Mutating a nanobody against a bacterial thioredoxin

The target is a thioredoxin from Salibacterium salarium, a member of a family of small redox proteins.

Target sequence: MNEIDSDGFKNQSQGSTAVVFFYTPLCGTCKLAQQMMEHVEKIYDGFLFYKANINQVPDVAKKEKIESVPCLKLYKNGQVMETIYAFHSIPSLLKKLHPSLKQFIKTNK

The binder is a nanobody (VHH) of 115 residues.

Starting design: QVQLVESGGGLVQAGGSLRLSCAASGFTIEEGLIAWYRQAPGKEREWVAAIVPLFDIKKYADSVKGRFTISRDNAKNTVYLQMNSLKPEDTAVYYCYVMDSGPYWGQGTQVTVSA

Co-folded model of the target and the binder:
Amino acid sequence: MNEIDSDGFKNQSQGSTAVVFFYTPLCGTCKLAQQMMEHVEKIYDGFLFYKANINQVPDVAKKEKIESVPCLKLYKNGQVMETIYAFHSIPSLLKKLHPSLKQFIKTNK
Amino acid sequence: QVQLVESGGGLVQAGGSLRLSCAASGFTIEEGLIAWYRQAPGKEREWVAAIVPLFDIKKYADSVKGRFTISRDNAKNTVYLQMNSLKPEDTAVYYCYVMDSGPYWGQGTQVTVSA
Repeated sequence: MNEIDSDGFKNQSQGSTAVVFFYTPLCGTCKLAQQMMEHVEKIYDGFLFYKANINQVPDVAKKEKIESVPCLKLYKNGQVMETIYAFHSIPSLLKKLHPSLKQFIKTNK
Repeated sequence: QVQLVESGGGLVQAGGSLRLSCAASGFTIEEGLIAWYRQAPGKEREWVAAIVPLFDIKKYADSVKGRFTISRDNAKNTVYLQMNSLKPEDTAVYYCYVMDSGPYWGQGTQVTVSA
């Protein structure tokens, strides 16, 4: 996942589809959640997943009402489609994300 | 408790085929993401293939695309890796992997491809 700053967040969240993972470096649970997202990212080719350190983007964290980390937000056409705080399993994440992201699966069969 | 047991490794000549199995317990593969990784001596563990049975998603690393096929049998709670057109570069320990509430690894199965 690519690190994103406040300007990058504004550009990507207003685009067609974006997934942003909010974290802090000292968050132990964020490390496991990030590992889950690395596997999820591999599923959706031609689609970029972003990460944002909320200590470096406090304006974004406030505007997006990030209550805790880890947090994942799915944006589609400038609107928040999903806000996820519970990283229980990859299948539970995919059940929420896949309806919006299934068009980004590279076909190489 | 999640347990993963790989089998089907062995010695094979280049151009040959092997089928690996990953039998899972304590985890329902139909509801999961299951991956194969491999580690050659002196190298980092690398991702090979993954399957998400619920959405019928199959993904492959570029180095194995077209040669390896991942599949499953939900009734046996088992994932397979069919490896065709094997090369000496495919020599490694192959690990089954599940990311559920945390990472779970199998013990690995050795695949050796002779020239």

The site is a mostly helical surface of the target, formed by the stretch from L32 to I43, the stretch from H88 to H98, and the C-terminal tail. Numbering runs sequentially along each chain, with no antibody scheme applied. Both the structures and the effects of the mutations come from computer prediction, and nothing has been measured. Each variant is built on the current lead and compared with it.

1. F55S and I57L come together in CDR2. F55 lies against target L94, K95 and H98, and I57 against target I43 and I105. The predicted effect is strongly negative, with no reliable binding pose. Losing the aromatic ring and reshaping the isoleucine could each spoil the fit, and the pair doesn't separate them.

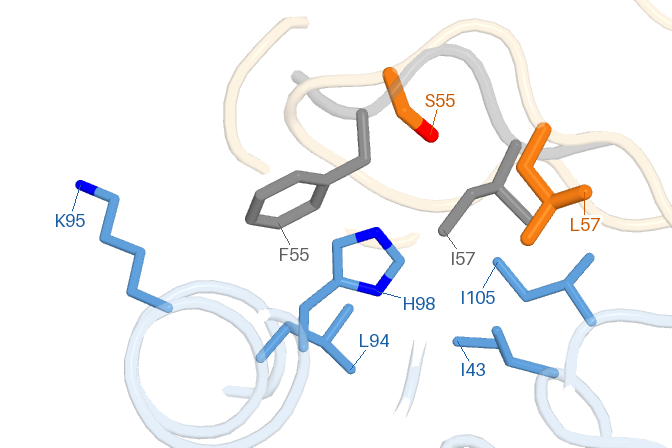
F55S and I57L overlaid on the starting pose near target I43, L94, K95, H98 and I105, with old side chains gray, new ones orange and target residues blue. These views use one predicted model apiece and draw its polar contacts as dashes; the description keeps to bonds found in a majority of the models.

2. G32R adds a long, positive side chain in CDR1, where the glycine only grazes target P91. The predicted effect is positive, and this variant becomes the current lead. The arginine also just grazes P91, so its contacts don't explain the gain.

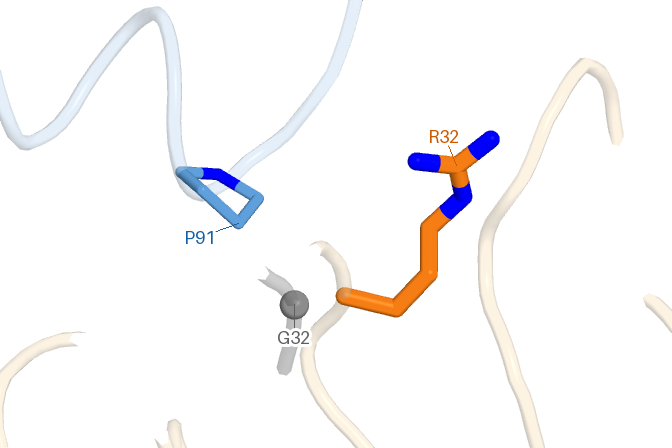
G32R beside target P91.

3. I57H puts a polar ring in place of the isoleucine resting on target I43 and I105. The predicted effect is large and negative, and the complex no longer models convincingly. Two target isoleucines probably make poor neighbors for a flat, polar side chain.

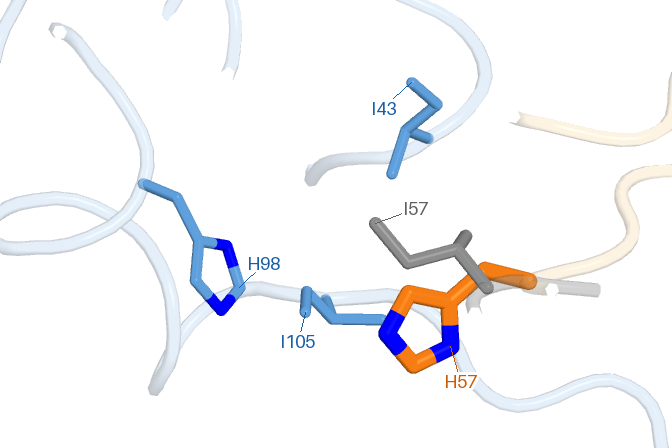
I57H with target I43, H98 and I105.

4. L54F in CDR2 is paired with S101L in CDR3. In the current lead, L54 brushes target P91 and K95, and S101 brushes target L32. Together they have a negative predicted effect and leave the pose uncertain. Both add bulk at the rim, so crowding is possible, but neither can be singled out.

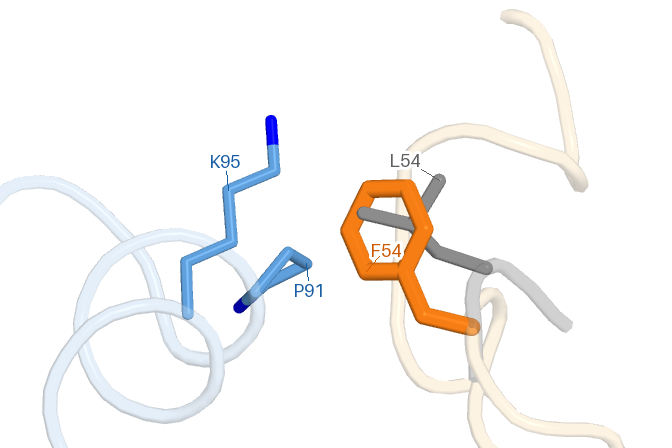
L54F near target P91 and K95.

5. E31M removes a negative charge from CDR1. E31 forms a salt bridge with target K95 in the starting design, but in the current lead it makes only light contact with target P91. The predicted effect is sharply negative, and no dependable pose emerges. So faint a contact doesn't account for this, though the glutamate may still attract K95 from a distance.

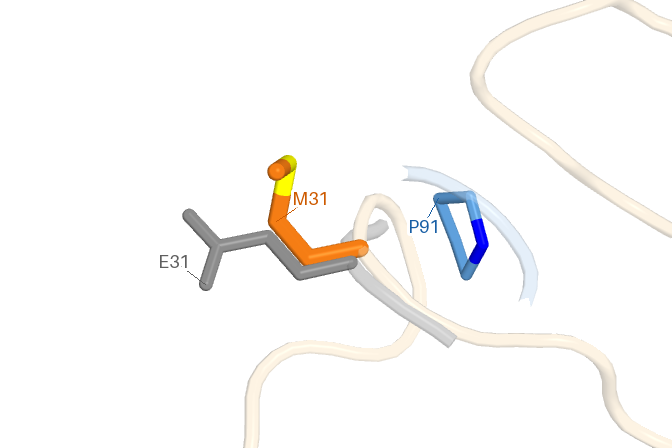
E31M beside target P91.

6. L54D and K59L both alter CDR2. L54 is at the edge of target P91 and K95, while K59 lies on target I43 and forms a salt bridge with target D45. For the pair, the predicted effect is strongly negative, with no trustworthy pose. Putting a charge on a hydrophobic loop and removing the salt bridge are both plausible costs.

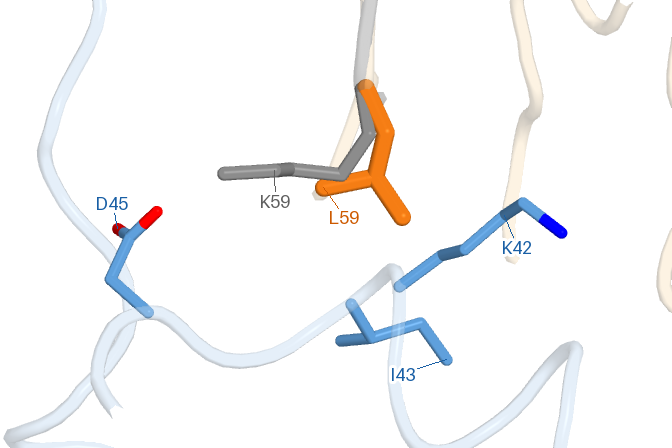
K59L overlaid on the lead's pose, with target K42, I43 and D45.

7. M99Y replaces the CDR3 methionine that sits against target Q35 and M36. A large negative effect is predicted, and the nanobody's placement becomes unreliable. Methionine can bend to follow a helix surface, which a wide, rigid ring probably cannot do here.

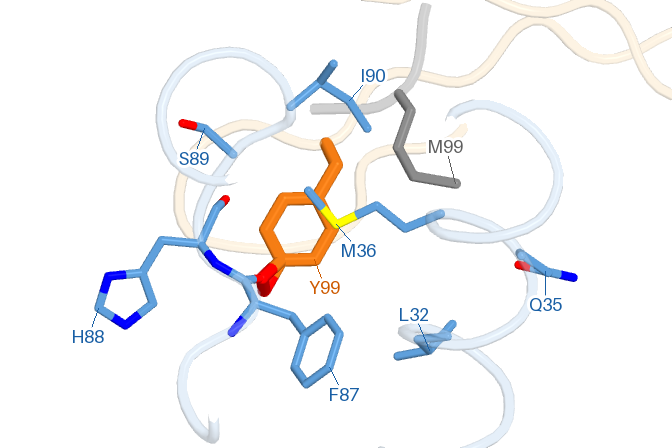
M99Y among target L32, Q35, M36, H88 and I90.

8. F55N is combined with P103G. F55 covers target P91, L94, K95 and H98, whereas P103 in CDR3 only skims target L32 and Q35. The predicted effect is again strongly negative, without a credible pose. Both variants that make position 55 small and polar fare badly, which suggests the ring matters. Each carries a second mutation, though, and here the glycine could also loosen CDR3.

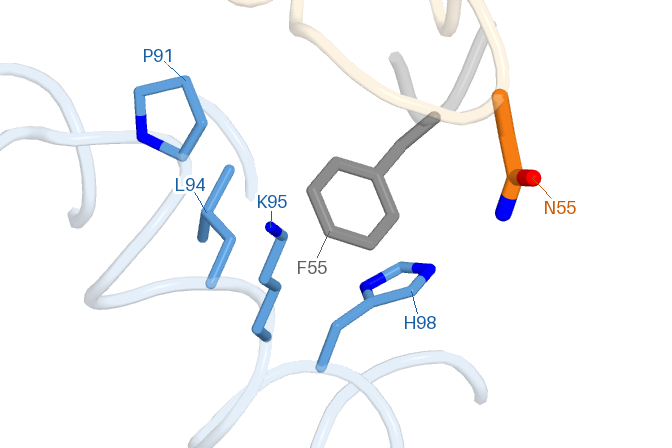
F55N overlaid on the lead's pose, with target P91, L94, K95 and H98.

9. R32K and I57D are made together. R32 has marginal contact with target P91, and I57 rests on target I43 and I105. The predicted effect is heavily negative, and the pose is unresolved. I57D is the likelier cause, since it puts a charge against hydrophobic residues and histidine is also disfavored there, but R32K isn't tested alone.

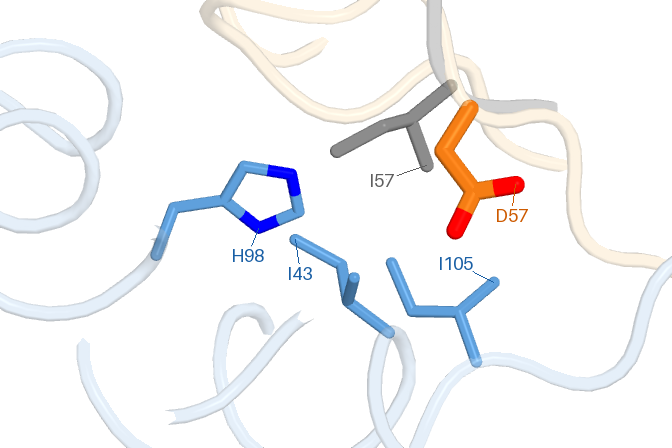
I57D overlaid on the lead's pose, with target I43, H98 and I105.

10. Y97R changes the tyrosine at the base of CDR3, which leans on target H39 and hydrogen bonds to it in the starting design. The predicted effect is negative by a wide margin, with no reliable pose. Arginine can donate hydrogen bonds, but it is probably a poor substitute for a neutral aromatic ring against this histidine.

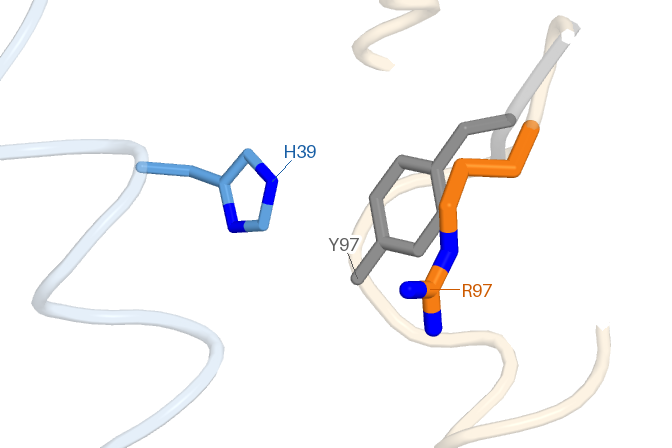
Y97R overlaid on the lead's pose, beside target H39.

11. K59L now appears alone, replacing the lysine that touches target I43 and pairs with target D45. Its predicted effect is negative. The leucine sits against target K42 and I43, but that packing apparently doesn't make up for the lost salt bridge. The drop is smaller than in variant 6, suggesting that L54D adds a cost there.

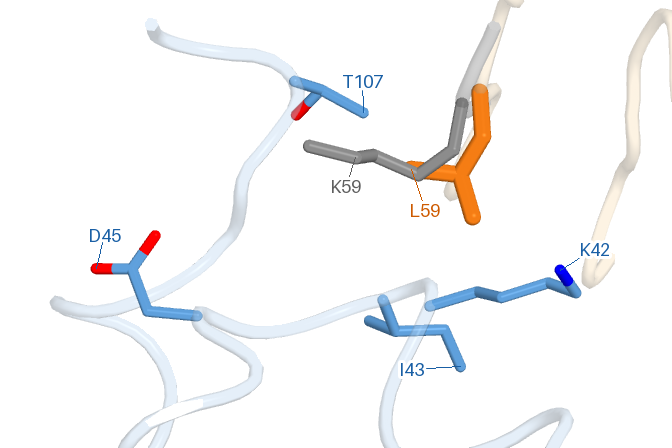
K59L with target K42, I43, D45 and T107.

12. V52T swaps a methyl for a hydroxyl on the CDR2 valine that contacts target L94. The predicted effect is strongly negative, and no convincing complex forms in the model. The two side chains have nearly the same shape, so the likely problem is a polar group buried against leucine.

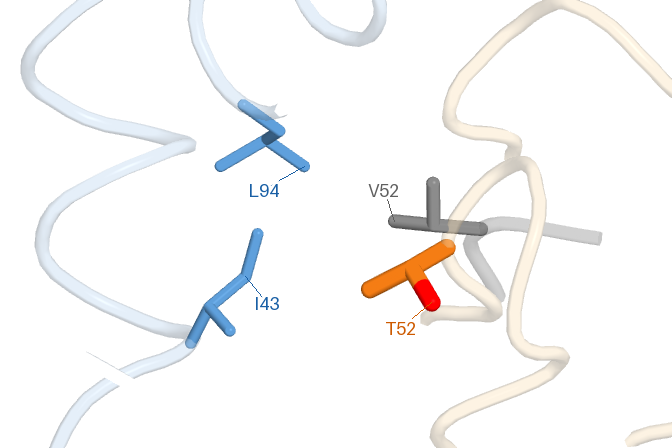
V52T overlaid on the lead's pose, with target I43 and L94.

13. K59Y puts an aromatic ring in place of the lysine that meets target I43 and D45. Here the predicted effect is positive, and the variant takes over as the current lead, carrying R32 and Y59. Like the leucine, tyrosine gives up the salt bridge and contacts target K42 and I43. Its broader face may cover them well enough to repay the loss, and a ring is a good partner for a lysine side chain.

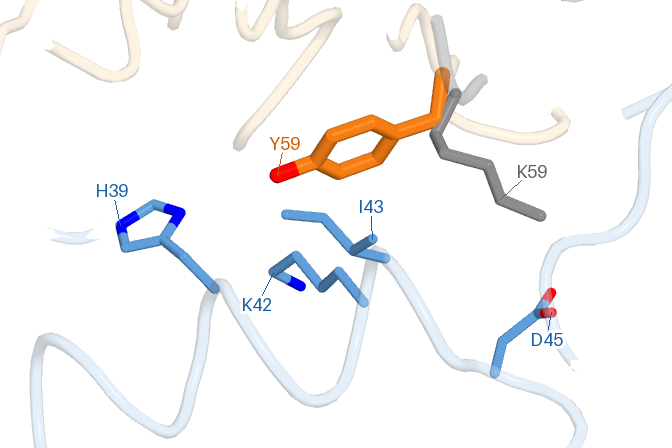
K59Y with target H39, K42, I43 and D45.

14. M99L exchanges one hydrophobic side chain for another where the methionine nestles against target Q35, M36 and I90. The predicted effect is large and negative, leaving the pose in doubt. With tyrosine also disfavored, this spot seems to need methionine's slim, unbranched reach as well as its hydrophobicity.

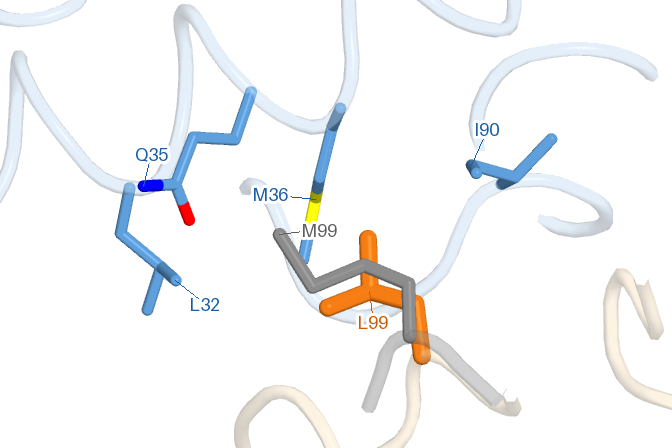
M99L overlaid on the lead's pose, with target L32, Q35, M36 and I90.

15. D100L removes a charge from CDR3, at an aspartate that lightly touches target M36 and H88. The predicted effect comes out negative. The leucine keeps only a faint contact with M36, so it seems to find little to pack against, although such weak contacts explain little.

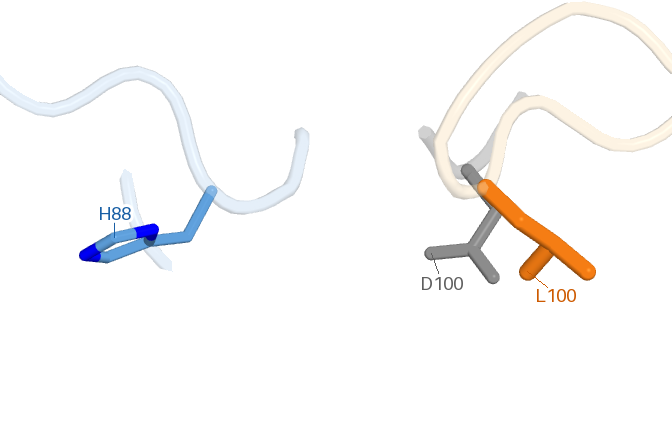
D100L beside target H88.

16. Y59E replaces the ring lying across target K42 and I43 with a short acidic side chain. The predicted effect is strongly negative, with no dependable pose. Glutamate could in principle pair with K42, but it offers I43 little surface and may be repelled by target D45, the original lysine's partner.

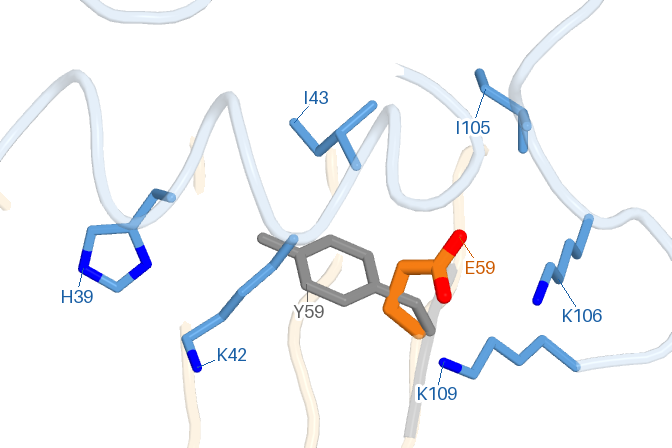
Y59E overlaid on the lead's pose, with target H39, K42, I43, K106 and K109.

17. R32G and D100L are combined, restoring the CDR1 glycine and repeating the CDR3 leucine. R32 just reaches target P91, and D100 just reaches target M36 and H88. The predicted effect is strongly positive, making this the current lead. G32 still grazes P91, L100 lightly touches target M36, H88 and S89, and framework K65 gains a contact with target N108. Only position 32 differs from variant 15, so glycine is clearly preferred over arginine when L100 is present. The two loops may settle differently together, but the light contacts don't show how, and D100L is never isolated with glycine at 32.

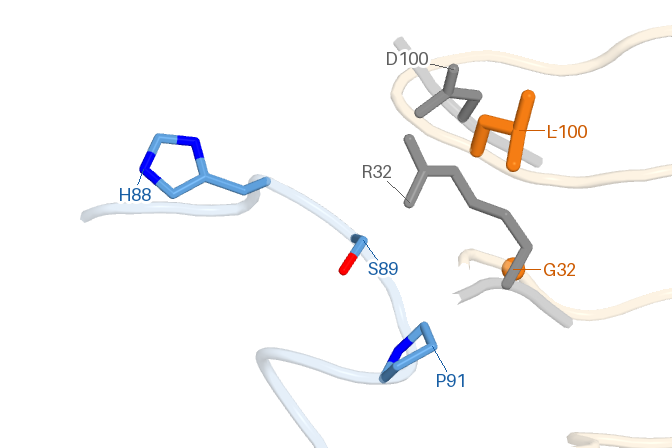
R32G and D100L with target H88, S89 and P91.

Variant 17 is the best design overall. It differs from the start only by K59Y and D100L, has a confidently modelled interface, and is predicted to be a large improvement.

Final design: QVQLVESGGGLVQAGGSLRLSCAASGFTIEEGLIAWYRQAPGKEREWVAAIVPLFDIKYYADSVKGRFTISRDNAKNTVYLQMNSLKPEDTAVYYCYVMLSGPYWGQGTQVTVSA

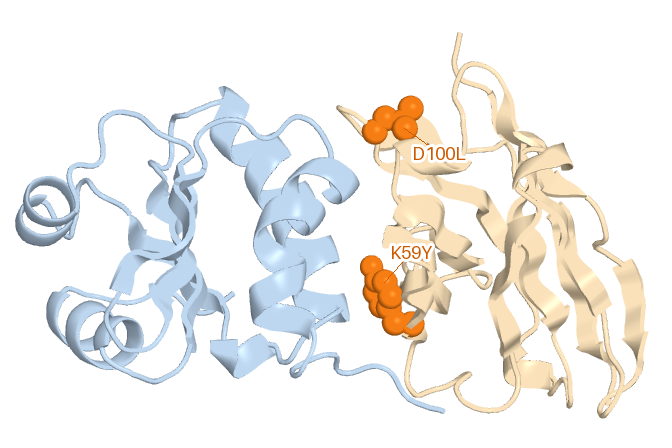
The final complex, with the target pale blue, the binder pale orange and the side chains that differ from the start as orange spheres.

So what does this target want? The predictions favor a closely fitted, mostly hydrophobic face. In CDR2, that means nonpolar V52 on target L94, I57 on target I43, and probably the F55 ring across target P91, L94, K95 and H98. Against target K42 and I43, position 59 does best with tyrosine, followed by lysine, leucine and glutamate. In CDR3, the predictions favor Y97 hydrogen bonded to target H39 and flexible M99 against target Q35, M36, H39 and I90. The binder's L33 (on target H39 and I90), W47 (on target K42) and K65 (on target N108) complete the modelled interface but are never varied.

The changes to avoid, going by these predictions, are polar groups at binder positions 52 and 57 and probably 55, an acid at 59, arginine at 97, and a branched or aromatic side chain at 99. E31 is worth keeping despite its sparse contacts. Rim positions 32 and 100 are best judged as a pair, with glycine and leucine the most favored combination tried.